# Shaping a nanobody against an ester cyclase

The target is an ester cyclase from Actinomycetota.

Target sequence: MLEAFVAEDVVEHQRGNSPGLDGVKAVANVLHRWMSDFSLTVEDVVVAGDVVWTRNRARGINTGSVMGLAPTNQPLEVDVFDVGRFENDKMVEHWGVADQLGLLLQVGFDPRTAGRQRA

Starting nanobody, numbered sequentially along the chain rather than by an antibody scheme: QVQLQESGGGSVQAGGSLTLSCAASGYSLSVHVVGWFRQAPGKENEGVAAIGFTGKGKTYADSVKGRFTISRDNAKDTVYLRMNSLKPEDTAIYYCASVPPPIIPDSSPAYWGQGTQVTVSS

Here is the predicted structure of the unmutated complex.
């Protein structure tokens, strides 16, 4: 039923996400592969005309491999911000960002030190 | 306390009409997609109808198209299911569920009501 409220050709602005309804589903599949007990809670919502802004918290247990790293089997908690533009109650356009640095640190990778050069 | 509560169930003769209500307390439905589901004795849960948060987007199960109408009143945080031309096959417990954005099929959380009985006698 929820597929009726996302446009088949939804425009995706978030880098790393594929376009279209299939892209939205692919993100969900990746999240379920990375963690068990996945949940998403809406912490705040703002509506501005046909645009809806949400601040969300994603949670789960890191039981799957993220970027080739061994699972930590520890809790993950990530802030996720989403913006959707709607036409006739279908999401036709999406922007989003997650706390990717926080995610990477929790799964054992610190990109801030990976590219450092000797001085 | 966050709650979603159905009302308006009851008994009616075949061909009759009922209107179900789904009211939220402790949160706003104004940005939620709301759906109605039903479970008849010995059968699996079936999606009946869903409505988008502006009220313009609606979808219905084939078995109820033309007979059931979903609507919403965001000022009252309430969604309605008007059921006309009721048949004995419509006998079930009816549940509502609400889903906030972001809308992610198969992954979005839902709030569920407790259910209301509808019985249609021949």

All structures here are computer models, and every effect on binding is predicted from them rather than measured.

## CDR3 near the target's Leu31 and Asp82

Does D106Y make this nanobody a weaker binder of the target? No, it is predicted to be a stronger one. The binder's Asp106, in CDR3, only grazes the target's His32. Tyr106 lies against the target's Val27, Leu31, Leu40 and Asp82, and forms a hydrogen bond with Asp82. Tyrosine plausibly suits this patch because its ring can cover nonpolar side chains while its hydroxyl pairs with a carboxylate.

The nanobody also shifts on the target, so the gain may not be purely local. Its Pro100 reaches the target's Val45, and its Pro102 reaches the target's Val52 and Thr54. Meanwhile, its Val99 and Pro101 leave the target's Leu2 and Val52, respectively, and its Gly55 loses a backbone hydrogen bond to the target's Asp89. This variant becomes the incumbent, the best design so far and the base for the next substitution.

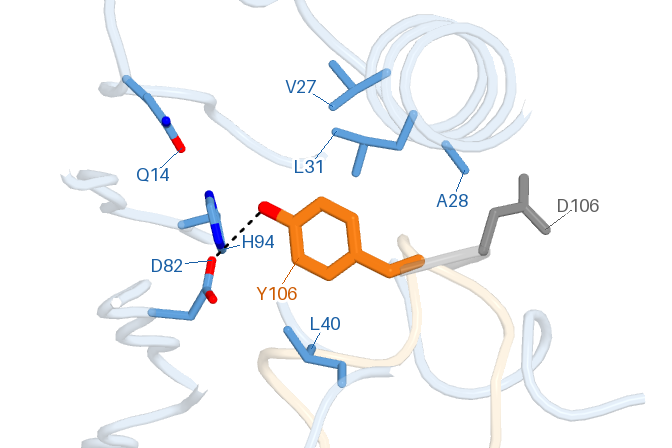
D106Y near the target's Val27, Leu31, Leu40 and Asp82, with the old binder laid onto the new pose, the old side chain in gray, the new one in orange and target residues in blue. Throughout, dashed lines are the polar contacts of just the one model drawn; the text counts only contacts that most of the models share.

## CDR1 and CDR2 beside the target's Phe5 and Asp89

What does A50F do to the binder's affinity for the target? It lowers the predicted affinity. Ala50, in the binder's CDR2, rests on the target's Met1 and Phe5. Phenylalanine keeps both and also reaches the target's Leu2. The extra nonpolar contact brings no benefit, perhaps because the ring is too bulky for a space that a methyl group already fills. Ala50 stays.

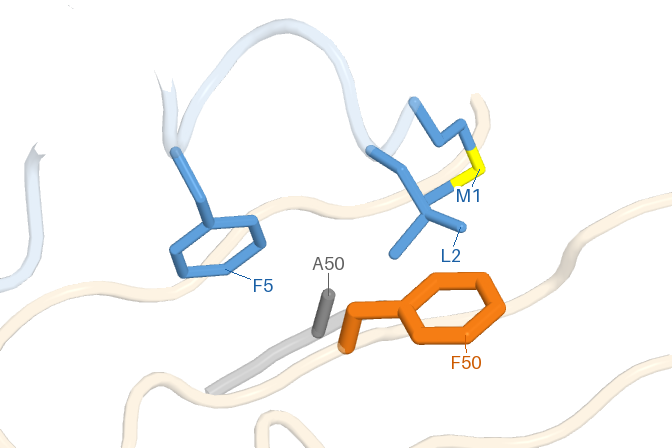
A50F beside the target's Met1, Leu2 and Phe5.

Does binding get worse or better with the A50I variant? Worse, according to the prediction. Like phenylalanine, isoleucine adds the target's Leu2 to alanine's contacts with Met1 and Phe5. Elsewhere, the binder's Thr59 comes away from the target's Phe5, and its Tyr106 no longer presses against the target's Asp82. Since both an aromatic and a branched replacement do worse, the likely lesson is that this position has little spare room. The incumbent stands.

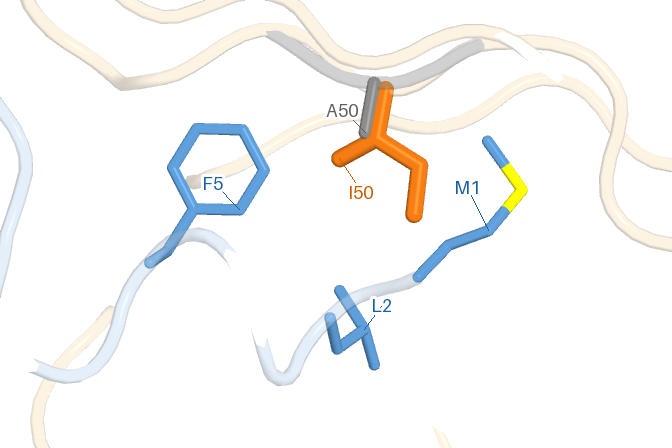
A50I with the target's Met1, Leu2 and Phe5.

Does V33Y weaken the nanobody's hold on the target? Yes, the modelled binding is weaker. Val33, in the binder's CDR1, sits against the target's Phe5. Tyrosine preserves that contact and extends to the target's Asp89, forming a hydrogen bond with its backbone. However, the binder's Pro100 loses the target's Val45, and its Ile104 loses the target's Leu2. Accommodating the ring may cost more in CDR3 packing than the new bond returns, and Val33 is retained.

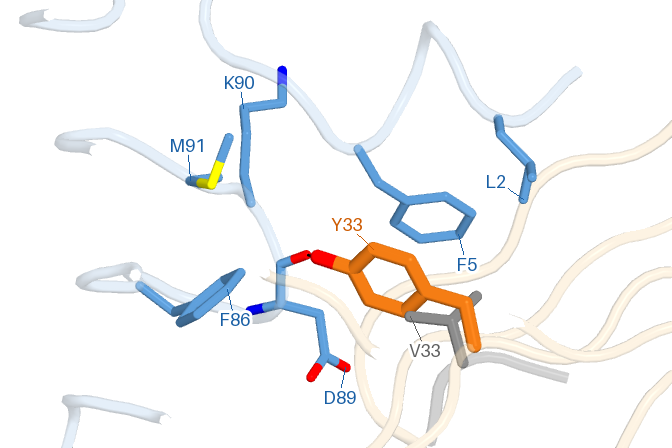
V33Y among the target's Leu2, Phe5, Phe86 and Asp89.

What effect does G55K have on affinity? It is predicted to lower it. Gly55, in the binder's CDR2, makes only glancing contact with the target's Asp89. A lysine near an aspartate could form a salt bridge, but Lys55 finds no consistent partner on the target. The contacts do not explain the decline, though the loop may need a backbone shape that comes more easily to glycine. The substitution is dropped.

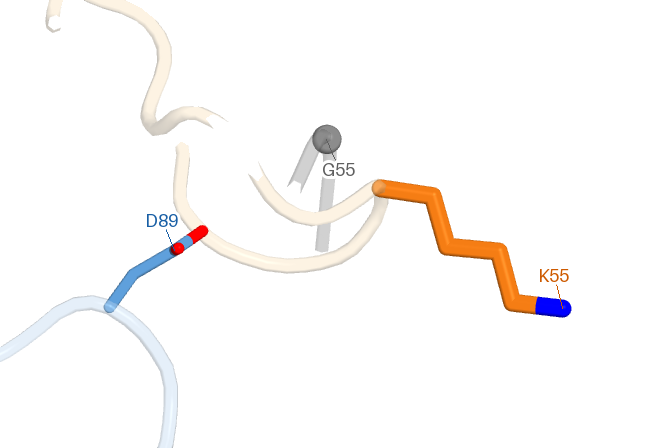
G55K and the target's Asp89.

Can you tell whether binding gets worse or better with F53M? Better, the model suggests. In the incumbent, Phe53 of CDR2 lies against the target's Val52 and Phe86, while its backbone forms a hydrogen bond with the target's Asp89. Met53 keeps all of this. The additions come in CDR3, where the binder's Pro105 meets the target's Val6 and its Tyr106 meets the target's Val24. A flexible methionine may fit the same nonpolar surface more easily than a rigid ring, letting the neighboring loop settle. The incumbent now carries D106Y+F53M.

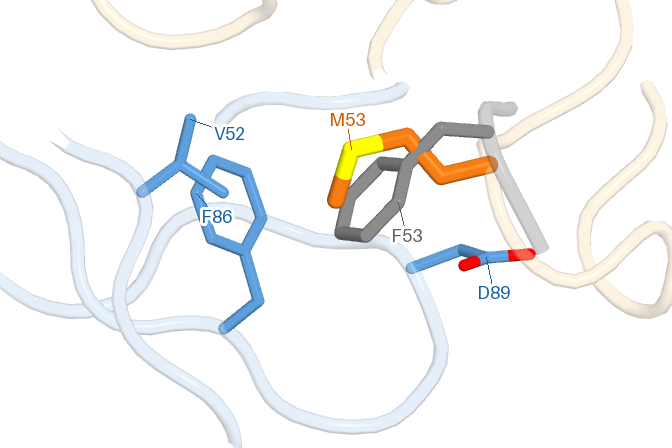
F53M beside the target's Val52, Phe86 and Asp89.

## The target's strands and the adjoining Asp89 loop

Does P102L make the nanobody a weaker binder? Yes, it is expected to bind more weakly. The binder's Pro102, in CDR3, nestles against the target's strand residues Val52, Thr54, Asp82, Val83 and Phe86. Leucine keeps all but Val52. Although the binder's Tyr106 gains contact with the target's Leu40, its Val31, Phe37 and Pro100 lose the target's Val47, Leu2 and Val45, respectively. Such scattered losses suggest that proline's compact, rigid ring helps seat the whole nanobody. Pro102 remains.

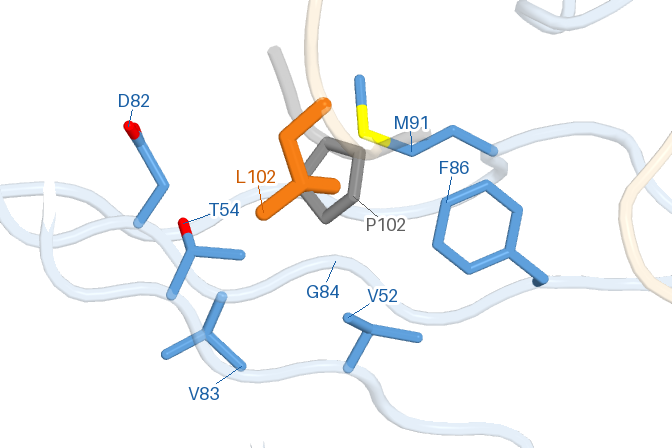
P102L against the target's Val52, Thr54, Asp82, Val83 and Phe86.

What does K56S do to affinity? Nothing meaningful; the computed affinity holds about steady. The binder's Lys56, in CDR2, uses its backbone to form a hydrogen bond with the target's Asp89. Serine keeps this bond and adds another through its side chain, while the binder's Tyr106 slips off the target's Val24. A new hydrogen bond may earn little when both partners must give up water to make it. The incumbent keeps Lys56.

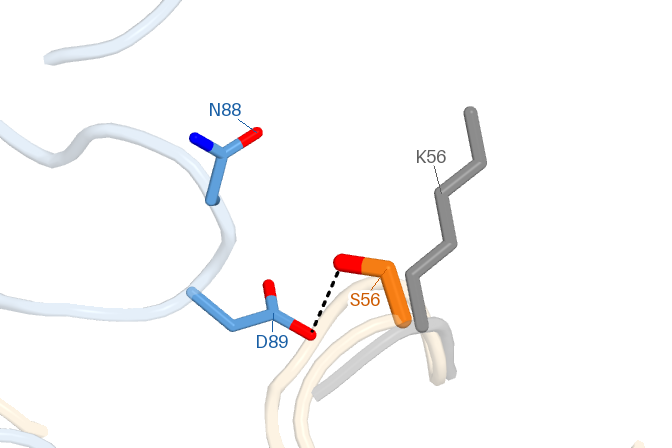
K56S near the target's Asn88 and Asp89.

Is binding worse or better with the G52H variant? Far worse, by prediction. Gly52, in the binder's CDR2, just brushes the target's Phe5 and Asp89. With histidine there, the nanobody cannot be placed reliably on the target, so there are no new contacts to interpret. One reasonable inference is that the loop passes too close to the target to admit a large side chain, though histidine could also distort the loop itself. Gly52 stays.

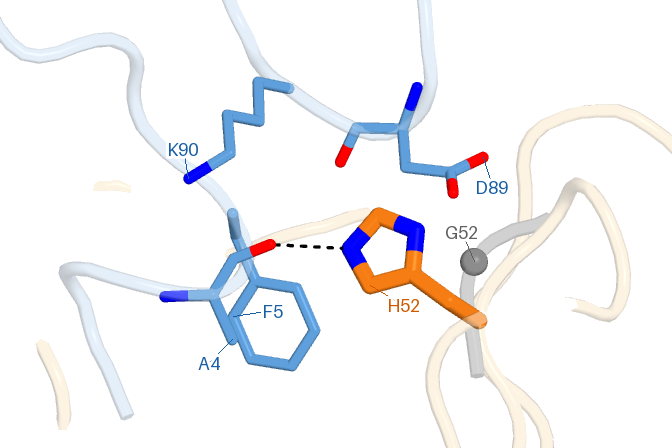
G52H with the target's Ala4, Phe5, Asp89 and Lys90.

## CDR3 beside the target's Val24 and Leu40

Does P105A weaken binding? No, predicted binding is essentially unchanged. The binder's Pro105 touches the target's Val6 and Val24, whereas alanine reaches only Val24. Next door, the binder's Tyr106 picks up the target's Leu31 and Leu40 but gives up Val24 and a hydrogen bond to the target's His94. The binder's Pro102 also gains the target's Gly84. These exchanges appear to cancel, suggesting that a proline ring is not essential here. With no clear gain, the incumbent is unchanged.

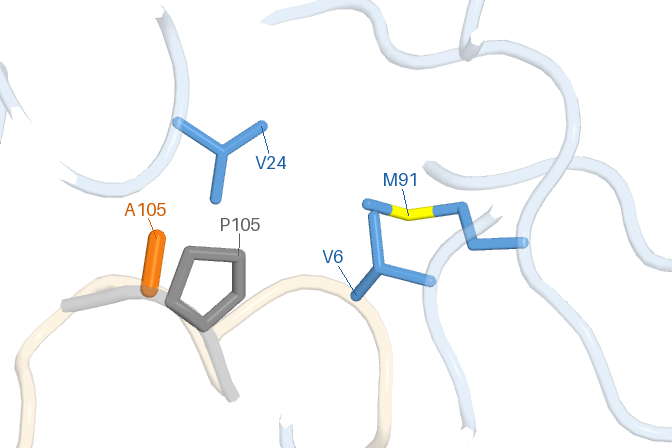
P105A beside the target's Val6, Val24 and Met91.

What does I103L do to the nanobody's affinity? It raises the predicted affinity. In the incumbent, Ile103 of CDR3 lies on the target's Leu40 and Asp82. Leucine holds both and also reaches the target's Asn56. Nearby, the binder's Pro102 gains the target's Gly84, its Pro105 trades the target's Val6 for Met91, and its Tyr106 trades the target's Val24 and Val27 for Leu31.

Leucine and isoleucine have the same size and similar hydrophobicity, so shape is the probable explanation. Leucine branches farther from the backbone, which may fit these strands better. The incumbent becomes D106Y+F53M+I103L.

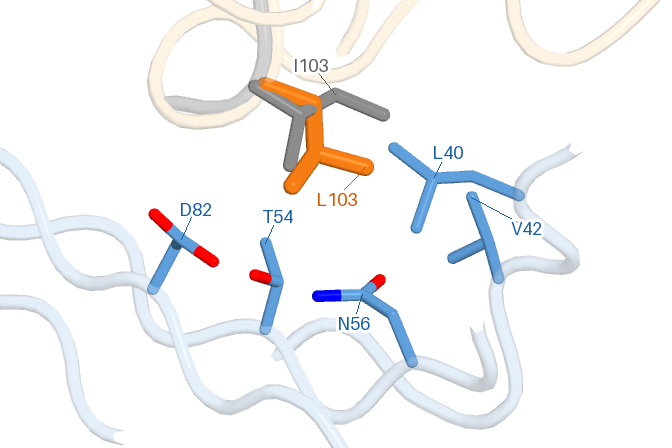
I103L among the target's Leu40, Val42, Thr54, Asn56 and Asp82.

## Around the target's Leu2 and Phe5

Would binding get worse or better with G57S? Worse, the prediction says. The binder's Gly57, in CDR2, makes a backbone hydrogen bond to the target's Asp89. Serine retains it and adds close contact with the target's Phe5 and Asp89, while the binder's Gly55 recovers its backbone bond to that aspartate. These gains do not account for the result; crowding or backbone strain may outweigh them. Gly57 is kept.

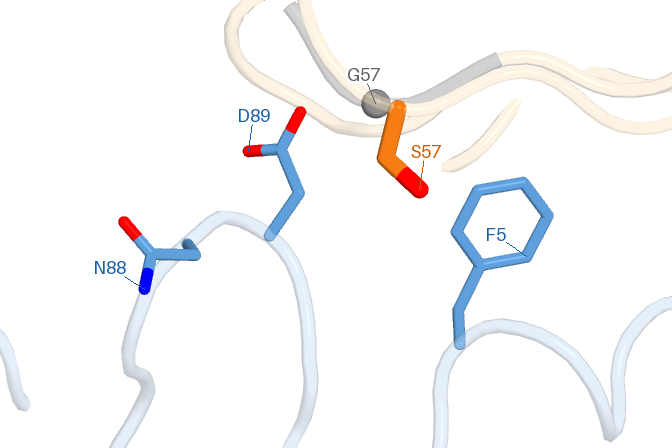
G57S near the target's Phe5, Asn88 and Asp89.

Does P109A make this a weaker binder? Yes, weaker in the model. The binder's Pro109, late in CDR3, scarcely reaches the target's Leu2, while Ala109 rests on the target's Leu40 instead. The binder's Phe37 gains the target's Met1, and its Pro105 moves from the target's Met91 to Lys25. Its Tyr106 gains the target's Ala28 but loses a backbone hydrogen bond to the target's His32. This rearrangement suggests that the proline matters mainly for loop shape. It stays in place.

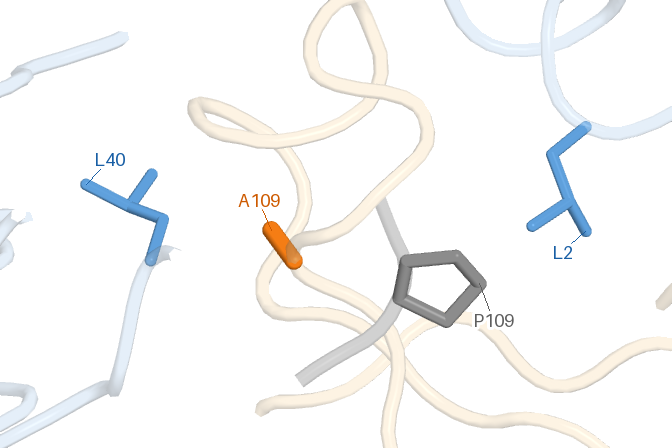
P109A with the target's Leu2 and Leu40.

How does V33I affect affinity? Hardly at all; the predicted affinity is about the same. Isoleucine keeps this CDR1 position on the target's Phe5 and adds the target's Leu2, but the binder's Phe37 and Ile104 both lose Leu2. The binder's Ile104 meets the target's Phe5 instead, and its Pro105 gains the target's Val27 and a bond between backbones with the target's Ala28. Its Tyr106 loses the backbone hydrogen bond to the target's His32. Position 33 seems to tolerate modest growth, though not a tyrosine ring. The incumbent keeps valine.

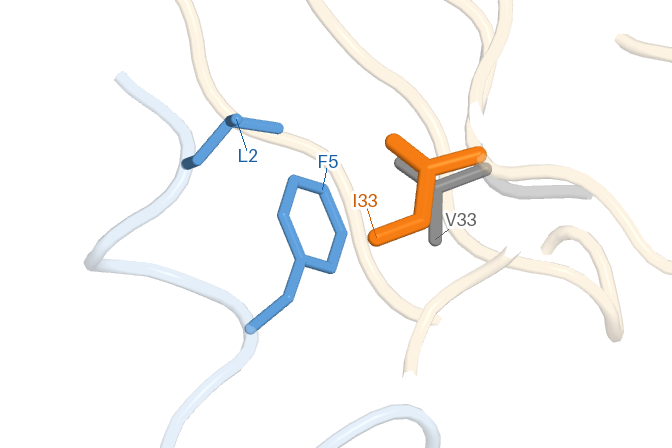
V33I beside the target's Leu2 and Phe5.

Can you tell whether the V99I variant binds worse or better? It is predicted to bind worse. At this CDR3 position, valine and isoleucine alike only skim the target's Leu2. The differences lie farther along the loop, where the binder's Tyr106 loses its backbone hydrogen bond to the target's His32 and its Ser108 leaves the target's Phe38. The extra bulk may nudge CDR3 out of position without adding useful contact. Val99 is retained.

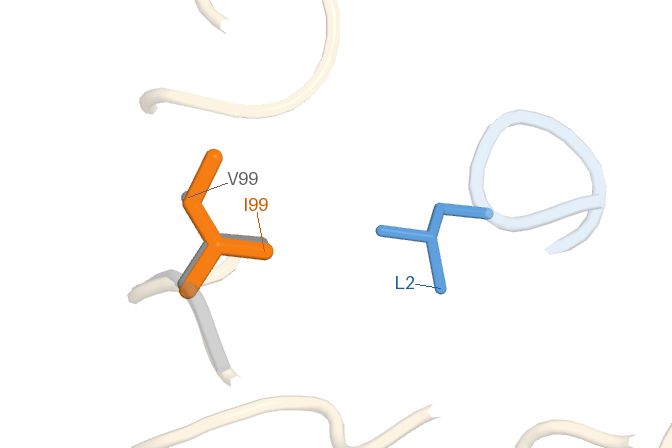
V99I and the target's Leu2.

## The whole interface

The best design overall carries D106Y+F53M+I103L. It is predicted to bind far better than the starting nanobody, and its interface is modelled with confidence.

Final sequence: QVQLQESGGGSVQAGGSLTLSCAASGYSLSVHVVGWFRQAPGKENEGVAAIGMTGKGKTYADSVKGRFTISRDNAKDTVYLRMNSLKPEDTAIYYCASVPPPLIPYSSPAYWGQGTQVTVSS

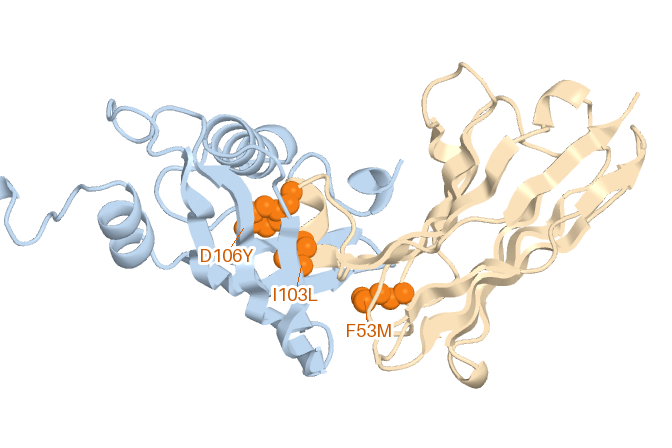
The final complex, with the target in pale blue, the binder in pale orange and the side chains changed by D106Y+F53M+I103L as orange spheres.

The predictions favor a largely nonpolar CDR3 fitted closely to the target's strands and helices. On the binder, that means tyrosine at 106 to cover the target's Leu31, Phe38 and Leu40 and bond with Asp82, leucine at 103 against the target's Leu40, Asn56 and Asp82, and proline at 102 across the strands. Proline at 109 and valine at 99 appear to support the loop, while 105 accepts proline or alanine.

In CDR2, they favor a flexible methionine at 53 against the target's Val52 and Phe86, within a loop whose backbone forms hydrogen bonds with the target's Asp89. Beside the target's Phe5, they prefer alanine at binder position 50 and valine or isoleucine at 33. They argue against bulky side chains at 50, tyrosine at 33, and the replacements tried for the binder's Gly52, Gly55 and Gly57, even where those add contacts.